The target is a C39 family peptidase from Eubacteriales.

Target sequence: MLDSVCGPLTYYNQSDARWGSFLYGGKDPLSTYGCGPTVMAMVVTSLTGNQVLPPDMAAWAAENKSWAPGQGSYHRLILDSALAYGLTAAPVKDYTVQGLADALNSGHLVVALMKKGHFTQNGHFIILTRFTEGGMIKIADANQYDNSLIDWDPSLILKELNYHASNGGPLWMIGPPS

Starting minibinder sequence: MEREFVIVEWKGKDYVVEVTIGPKDANDLTIQGAWLEEDPSIRLSDEEVEEVANDPDFIDDLKSQLFTP

The predicted pose of the binder on its target:
Amino acid sequence: MLDSVCGPLTYYNQSDARWGSFLYGGKDPLSTYGCGPTVMAMVVTSLTGNQVLPPDMAAWAAENKSWAPGQGSYHRLILDSALAYGLTAAPVKDYTVQGLADALNSGHLVVALMKKGHFTQNGHFIILTRFTEGGMIKIADANQYDNSLIDWDPSLILKELNYHASNGGPLWMIGPPS
Amino acid sequence: MEREFVIVEWKGKDYVVEVTIGPKDANDLTIQGAWLEEDPSIRLSDEEVEEVANDPDFIDDLKSQLFTP
Repeated sequence: MLDSVCGPLTYYNQSDARWGSFLYGGKDPLSTYGCGPTVMAMVVTSLTGNQVLPPDMAAWAAENKSWAPGQGSYHRLILDSALAYGLTAAPVKDYTVQGLADALNSGHLVVALMKKGHFTQNGHFIILTRFTEGGMIKIADANQYDNSLIDWDPSLILKELNYHASNGGPLWMIGPPS
Repeated sequence: MEREFVIVEWKGKDYVVEVTIGPKDANDLTIQGAWLEEDPSIRLSDEEVEEVANDPDFIDDLKSQLFTP
């Protein structure tokens, strides 16, 4: 469990022995291609209180045109899965520290798509969970748990976003059911 | 076959790129055409489409806008 502005966040690692070898789309191991389904499984479980595991979300994604064979997930996964599970979801278009704060402090988790940098070499979804009292930001990282223990500079997060993300990215705010 | 539209910067300008994606392998993609975002009447020529389709940096950027591993 990690702390967030929405209360406790259930943590899943995409390489967990329980599901890391599960085949996304029947083909692609979650440990390598599963950051999208794992992130959205964490978001849905934490905001609804109903357990959704990474394989459950991966099965949903494959059945709902969100699995990209050999490439992981289409970016449509974020909004489409959130809405399908009854959550509120919308793009965050204010790419400033204040924009992140407004999204989080209005009762949302924020899914961020990162480009090559501190979090990834080839693209990665993370969850922004809260600001610290010192003005740093906390995350949930489905691939590298230890990144969830670090206080990150929110300006670094903004610098490393994939601003060319599709389907409302690179920042999506997701809230509990209305 | 999935049809997608993404915006990719090329030679300092943003283009809307129409691409089709293979149903069994997302690396199986074909650029169908592209046009300038700010003026859609300006389109890449057939020669320019072939050029970007063979440009590994363009293709990597295009993939990064559609998929995340």

All structures and binding outcomes here are computational predictions, and none has been measured in the lab.

## Trial 1: L66Y

The substitution L66Y, in the binder's second helix, is predicted to weaken binding sharply. In the parent, L66 meets the target through its main chain, which hydrogen bonds to the backbone of the target's H75. With tyrosine there, the complex can no longer be modelled reliably, so there are no new contacts to read. One possibility is that the larger, more polar side chain does not fit where leucine sits. The starting design remains the parent.

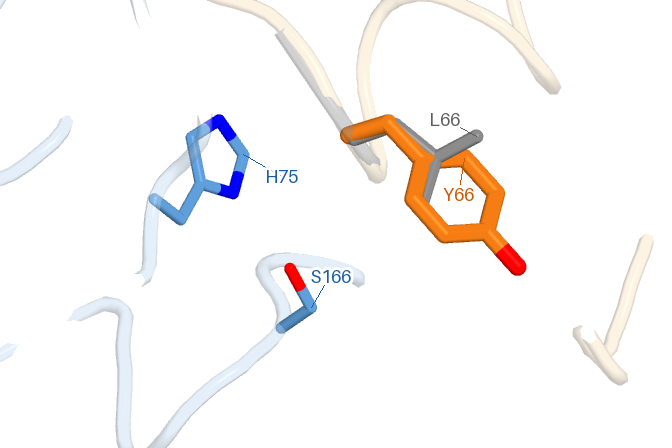
L66Y near the target's H75 and S166, with the old side chain in gray, the new one in orange and target residues in blue. These views use one predicted model apiece and draw its polar contacts as dashes; the discussion ignores those that don't recur across predictions.

## Trial 2: D25Y

D25Y makes a much poorer predicted binder. D25 lies in a binder loop and only grazes the target's P69. Tyrosine brushes both P69 and K27 without settling against either, while the binder's I21 comes to rest on the target's Y74. These small changes do not explain so large a loss, though aspartate often stabilizes turns and may be helping to shape this loop. D25 stays.

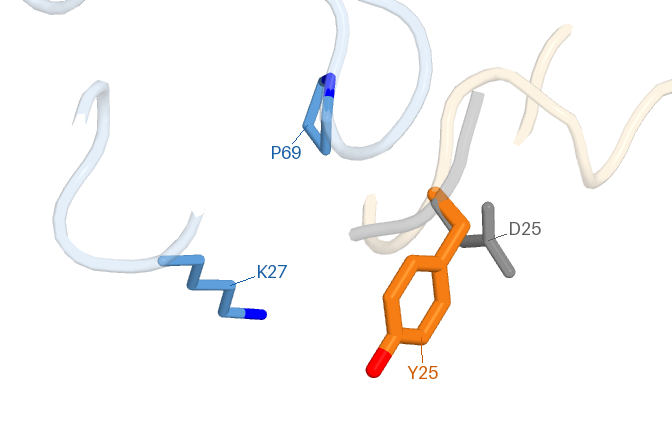
D25Y with the target's K27 and P69.

## Trial 3: E37D and Q65R

Together, E37D and Q65R increase predicted affinity. Binder position 37 is in a loop and has no lasting contact with the target as either residue. Q65, in the second helix, lies against the target's H164 and uses its backbone to hydrogen bond with H75 and S166. Arginine keeps all of this and adds a hydrogen bond to H164.

That bond could contribute, but the substitutions arrive together, so neither can be given the credit. Both are carried into the new parent.

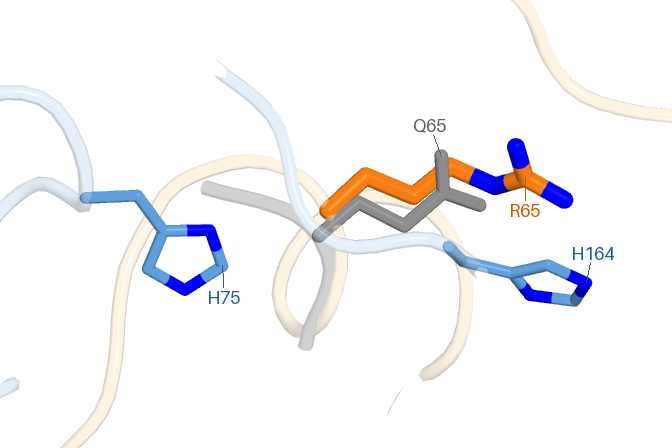
Q65R beside the target's H75 and H164.

## Trial 4: E4D

Shortening a side chain in the binder's first strand with E4D brings a large predicted loss. E4 lies against the target's Y74 and forms a salt bridge with R76. Aspartate has the same charge but is one methylene shorter, and it holds on to neither residue. The binder's I21 picks up contact with Y74, which evidently does not compensate. Reach seems to matter here along with charge, and the parent keeps E4.

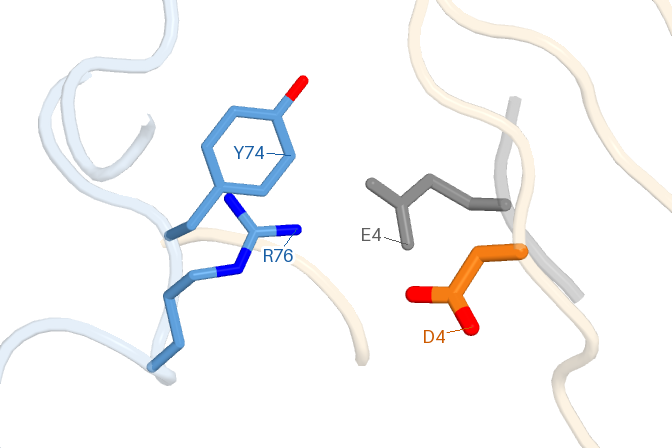
E4D with the target's Y74 and R76.

## Trial 5: D25F

Predicted affinity falls steeply with D25F. Like the aspartate it replaces, phenylalanine makes only glancing contact with the target's P69. Elsewhere, the binder's I21 gains contact with Y74, and its D61 loses a hydrogen bond that the parent makes to the target's H164.

Since tyrosine fares similarly, its hydroxyl is unlikely to have been the problem. Both rings remove a small charged residue from the loop and find little target surface to cover in return. The substitution is dropped.

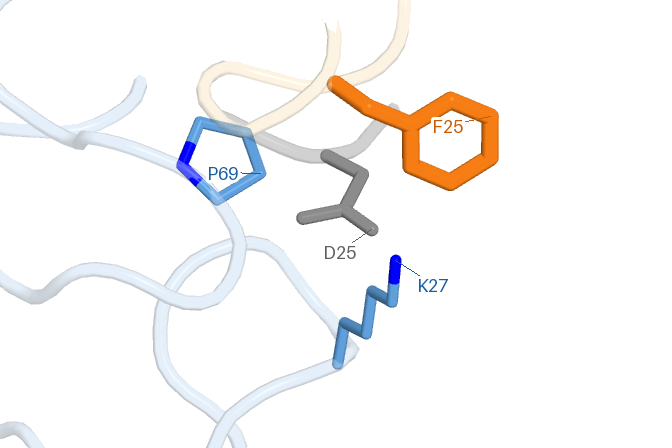
D25F near the target's K27 and P69.

## Trial 6: L66V

L66V is predicted to weaken binding. Valine preserves the backbone hydrogen bond to the target's H75 and adds contact with Y74, as do the binder's E2 and I21. Meanwhile, the bond between the binder's D61 and the target's H164 disappears.

More contact with Y74 is therefore no guarantee of a better design. Valine branches close to the backbone and suits helices less well than leucine, so it may seat this segment differently. With both a larger and a smaller residue faring worse, leucine's particular shape appears to matter, and it is retained.

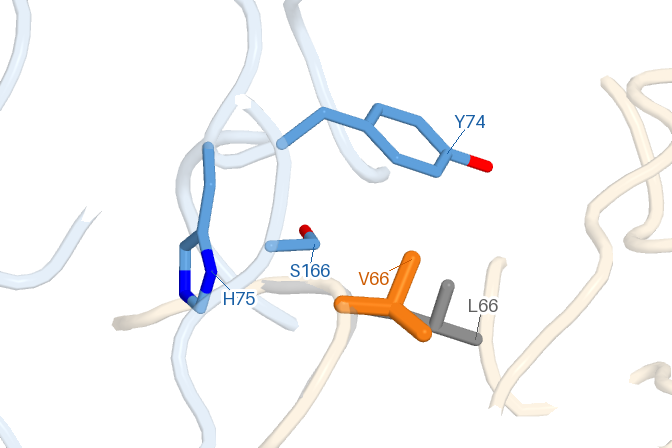
L66V with the target's Y74, H75 and S166.

## Trial 7: A26L

The loop substitution A26L gives a far poorer predicted binder. A26 nestles against the target's A68, P69 and Q71, close enough for its backbone to hydrogen bond with that of P69. Leucine touches the same residues but loses the bond. Next door, the binder's N27 loses both its packing and its hydrogen bond with Q71, and D61 lets go of the target's H164.

The likely cause is that the extra bulk holds the two loops apart, where alanine's methyl group lets them meet. The parent is unchanged.

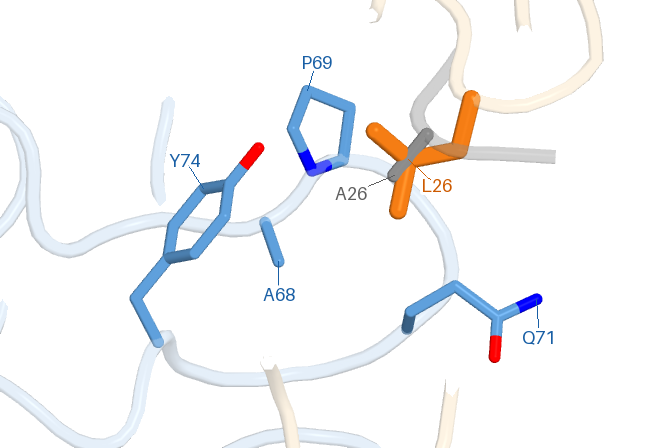
A26L against the target's A68, P69, Q71 and Y74.

## Trial 8: E2L

With E2L, predicted affinity decreases substantially. E2, in the binder's first strand, sits at the fringe of the target's K65, Y74 and R76. Leucine makes firmer contact with Y74, and the binder's I21 joins it there.

The contacts alone do not account for the loss. However, K65 and R76 are both positively charged, and a nearby glutamate can attract them without forming a stable salt bridge. That attraction may be worth more than the added hydrophobic contact. E2 is kept.

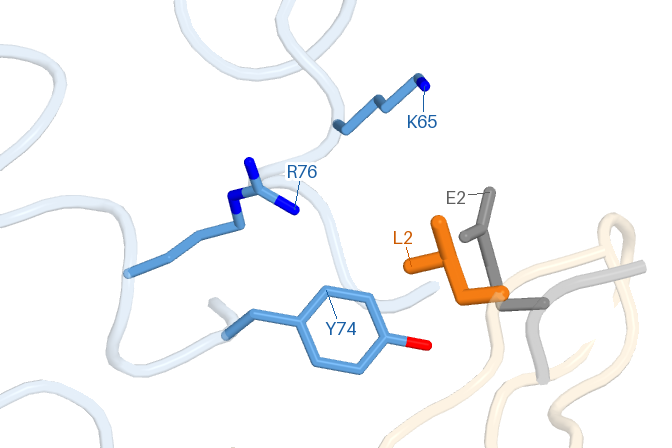
E2L with the target's K65, Y74 and R76.

## Trial 9: A26L and L66F

Combining A26L with L66F produces a large predicted loss. F66 retains the backbone hydrogen bond to the target's H75, but L26 no longer stays in touch with the target at all. The salt bridge from the binder's E4 to R76 goes, as do the hydrogen bonds from the binder's K24 backbone to K27 and from its N27 to Q71. The binder's K63 finds the target's Q71 instead.

Such scattered changes suggest that the binder has shifted. A26L is already costly alone, so the effect of L66F cannot be separated out. Neither is carried forward.

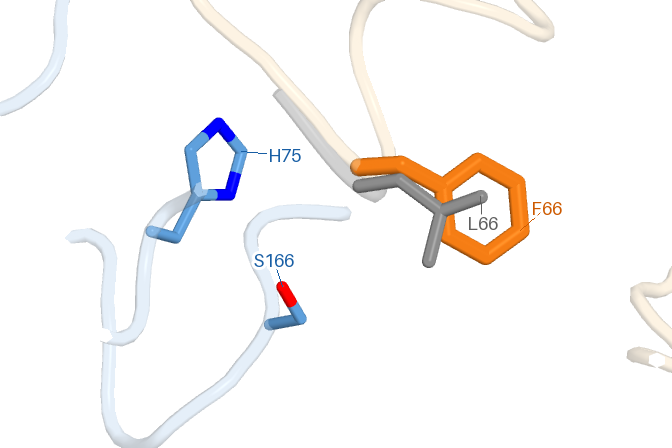
L66F near the target's H75 and S166.

## Trial 10: E4T and F67V

The pair E4T and F67V is predicted to weaken binding greatly. Threonine, short and uncharged, gives up E4's contacts with the target's Y74 and R76. F67, in the binder's closing loop, lies against the target's A68, Q71 and Y74. Valine still reaches these, and adds contact with S73 and a backbone hydrogen bond to H75. The binder's D61 loses its bond to H164.

Judging by E4D, removing the glutamate could be enough to explain the result, which leaves valine's own effect unknown. The parent keeps E4 and F67.

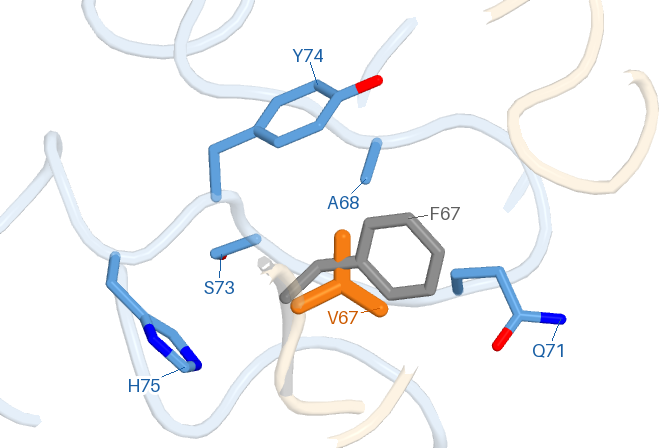
F67V among the target's A68, Q71, S73, Y74 and H75.

## Trial 11: P23H

P23H leaves predicted affinity essentially unchanged. Proline and histidine alike only skim the target's P69 from this binder loop. The two differ greatly in chemistry and backbone freedom, which suggests that the position is fairly tolerant, even though it lies close to the sensitive D25 and A26. With no clear gain, P23 stays.

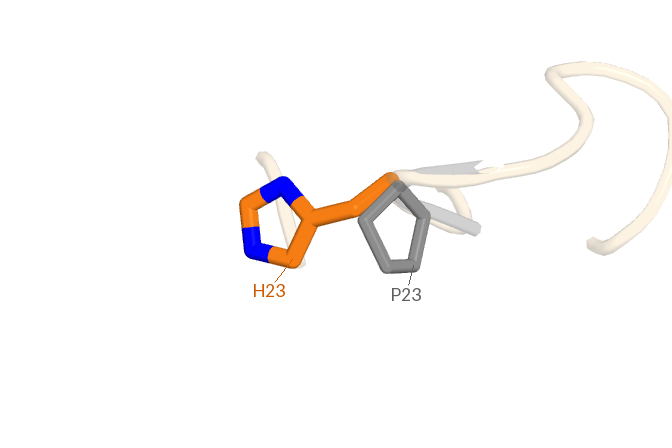
P23H, with no target residue near enough to be drawn.

## Trial 12: T68N

T68N is a much poorer predicted binder than its parent. T68, near the binder's C-terminus, fits against the target's L113, G123, H124 and F125. It also hydrogen bonds to H75, while its backbone pairs with that of S73. Asparagine keeps the backbone pairing and much of the packing but loses the bond to H75 and the contact with H124. The binder's R65 also loses its main-chain pairing with the target's S166.

Threonine offers a hydroxyl for hydrogen bonding and a methyl for nonpolar neighbours, a compact combination that asparagine's amide probably cannot imitate. T68 is retained.

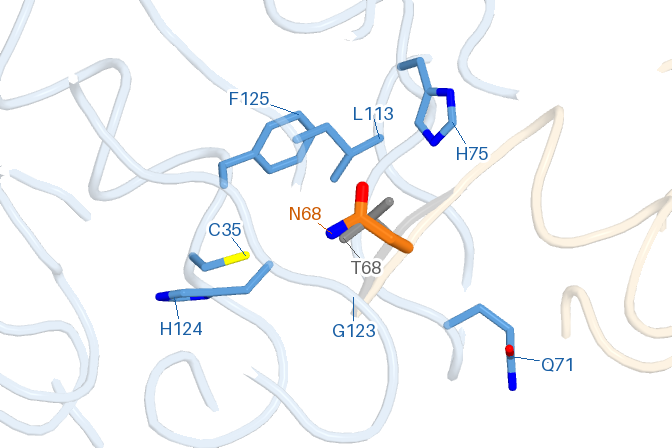
T68N surrounded by the target's C35, Q71, H75, L113, G123, H124 and F125.

## Trial 13: E4F and R65K

Predicted affinity drops markedly when E4F and R65K are made together. Phenylalanine maintains contact with the target's Y74 but cannot form the salt bridge with R76. Lysine reproduces most of arginine's interactions, including the hydrogen bond to the target's H164, although the main-chain pairing with S166 is lost.

Either substitution could be responsible. Still, every replacement of E4 so far has lost the salt bridge and fared badly, so it is a reasonable suspect. Both are discarded.

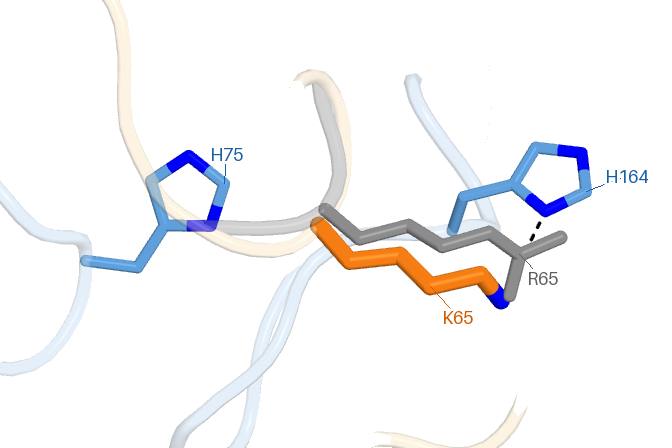
R65K beside the target's H75 and H164.

## Trial 14: L66H

L66H results in a large predicted loss. Histidine keeps the local backbone bond to the target's H75, and the damage appears farther away. The binder's E4 loses its salt bridge with R76, and the backbones of its K24 and A26 lose their hydrogen bonds to the target's K27 and P69.

Taken with the other variants at position 66, this suggests that leucine helps hold the binder in a shape that lets separate parts of the interface engage at once. It remains in place.

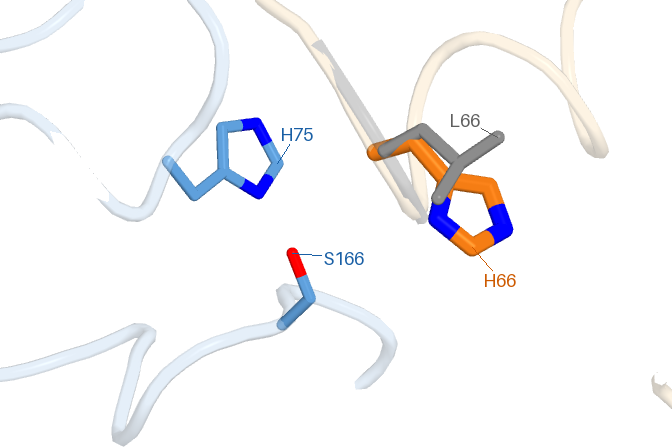
L66H near the target's H75 and S166.

## Trial 15: R65G

Removing a side chain with R65G is predicted to strengthen binding. Arginine's packing and hydrogen bond with the target's H164 are gone. So are the bond from the binder's D61 to H164 and the contact between the binder's P69 and the target's N122. What survives at position 65 is the backbone hydrogen bonding to the target's H75 and S166.

The contacts do not explain the gain, but they suggest that the main chain matters most here and that H164 is dispensable. Glycine can adopt backbone angles that other residues find strained, which may help near the end of a helix. G65 joins the parent.

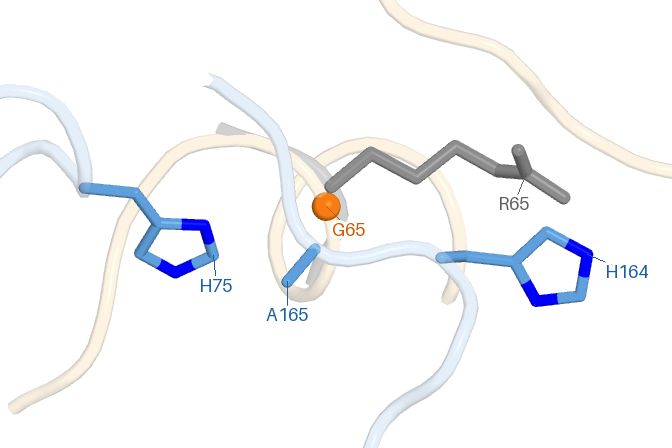
R65G with the target's H75, H164 and A165.

## Trial 16: G22N

G22N yields a better predicted binder. Neither glycine nor asparagine makes persistent contact with the target from this loop position, so the interface offers no direct explanation. Asparagine is common in turns and less flexible than glycine, and it might steady the binder loop that carries A26 and N27. The substitution is kept.

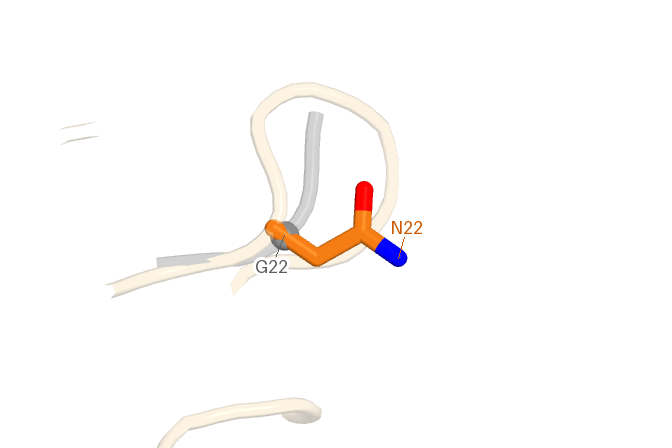
G22N, with no target residue close enough to be shown.

## The final design

The best design overall carries G22N, E37D and Q65G relative to the start, with position 65 having passed through arginine. It is a far better predicted binder than the starting design, and its interface is modelled with confidence.

Final sequence: MEREFVIVEWKGKDYVVEVTINPKDANDLTIQGAWLDEDPSIRLSDEEVEEVANDPDFIDDLKSGLFTP

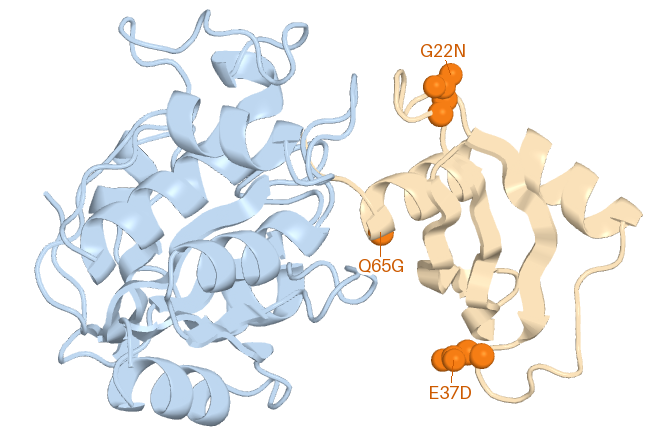
The final complex, with the target in pale blue, the binder in pale orange and the side chains that differ from the start as orange spheres.

## What this target wants from a binder

The predictions favor a binder whose residues 64 to 68 lay their backbone along the target, hydrogen bonding to N162, S166, H75 and S73. Within that stretch, glycine does best among the residues tried at 65, and leucine at 66. F67 covers the target's A68, Q71 and Y74, although its replacement is never tested alone. Threonine suits position 68, where it can bond to H75 while fitting against L113 and F125.

Beyond that stretch, the predictions favor a glutamate at binder position 4, long enough to lie along the target's Y74 and reach R76. They also favor a small residue at 26, so that the binder's loop can bond to the target's P69 and place N27 against Q71. At the margins, the acidic E2 and D25 are worth keeping, and asparagine is preferred to glycine at 22.

The changes to avoid, on these predictions, are extra bulk at 26, aromatic rings at 25, departures from leucine at 66 or threonine at 68, and anything that breaks the salt bridge to R76. Extra hydrophobic contact with the target's Y74 does not make up for giving up a well-placed charge or a well-fitting side chain.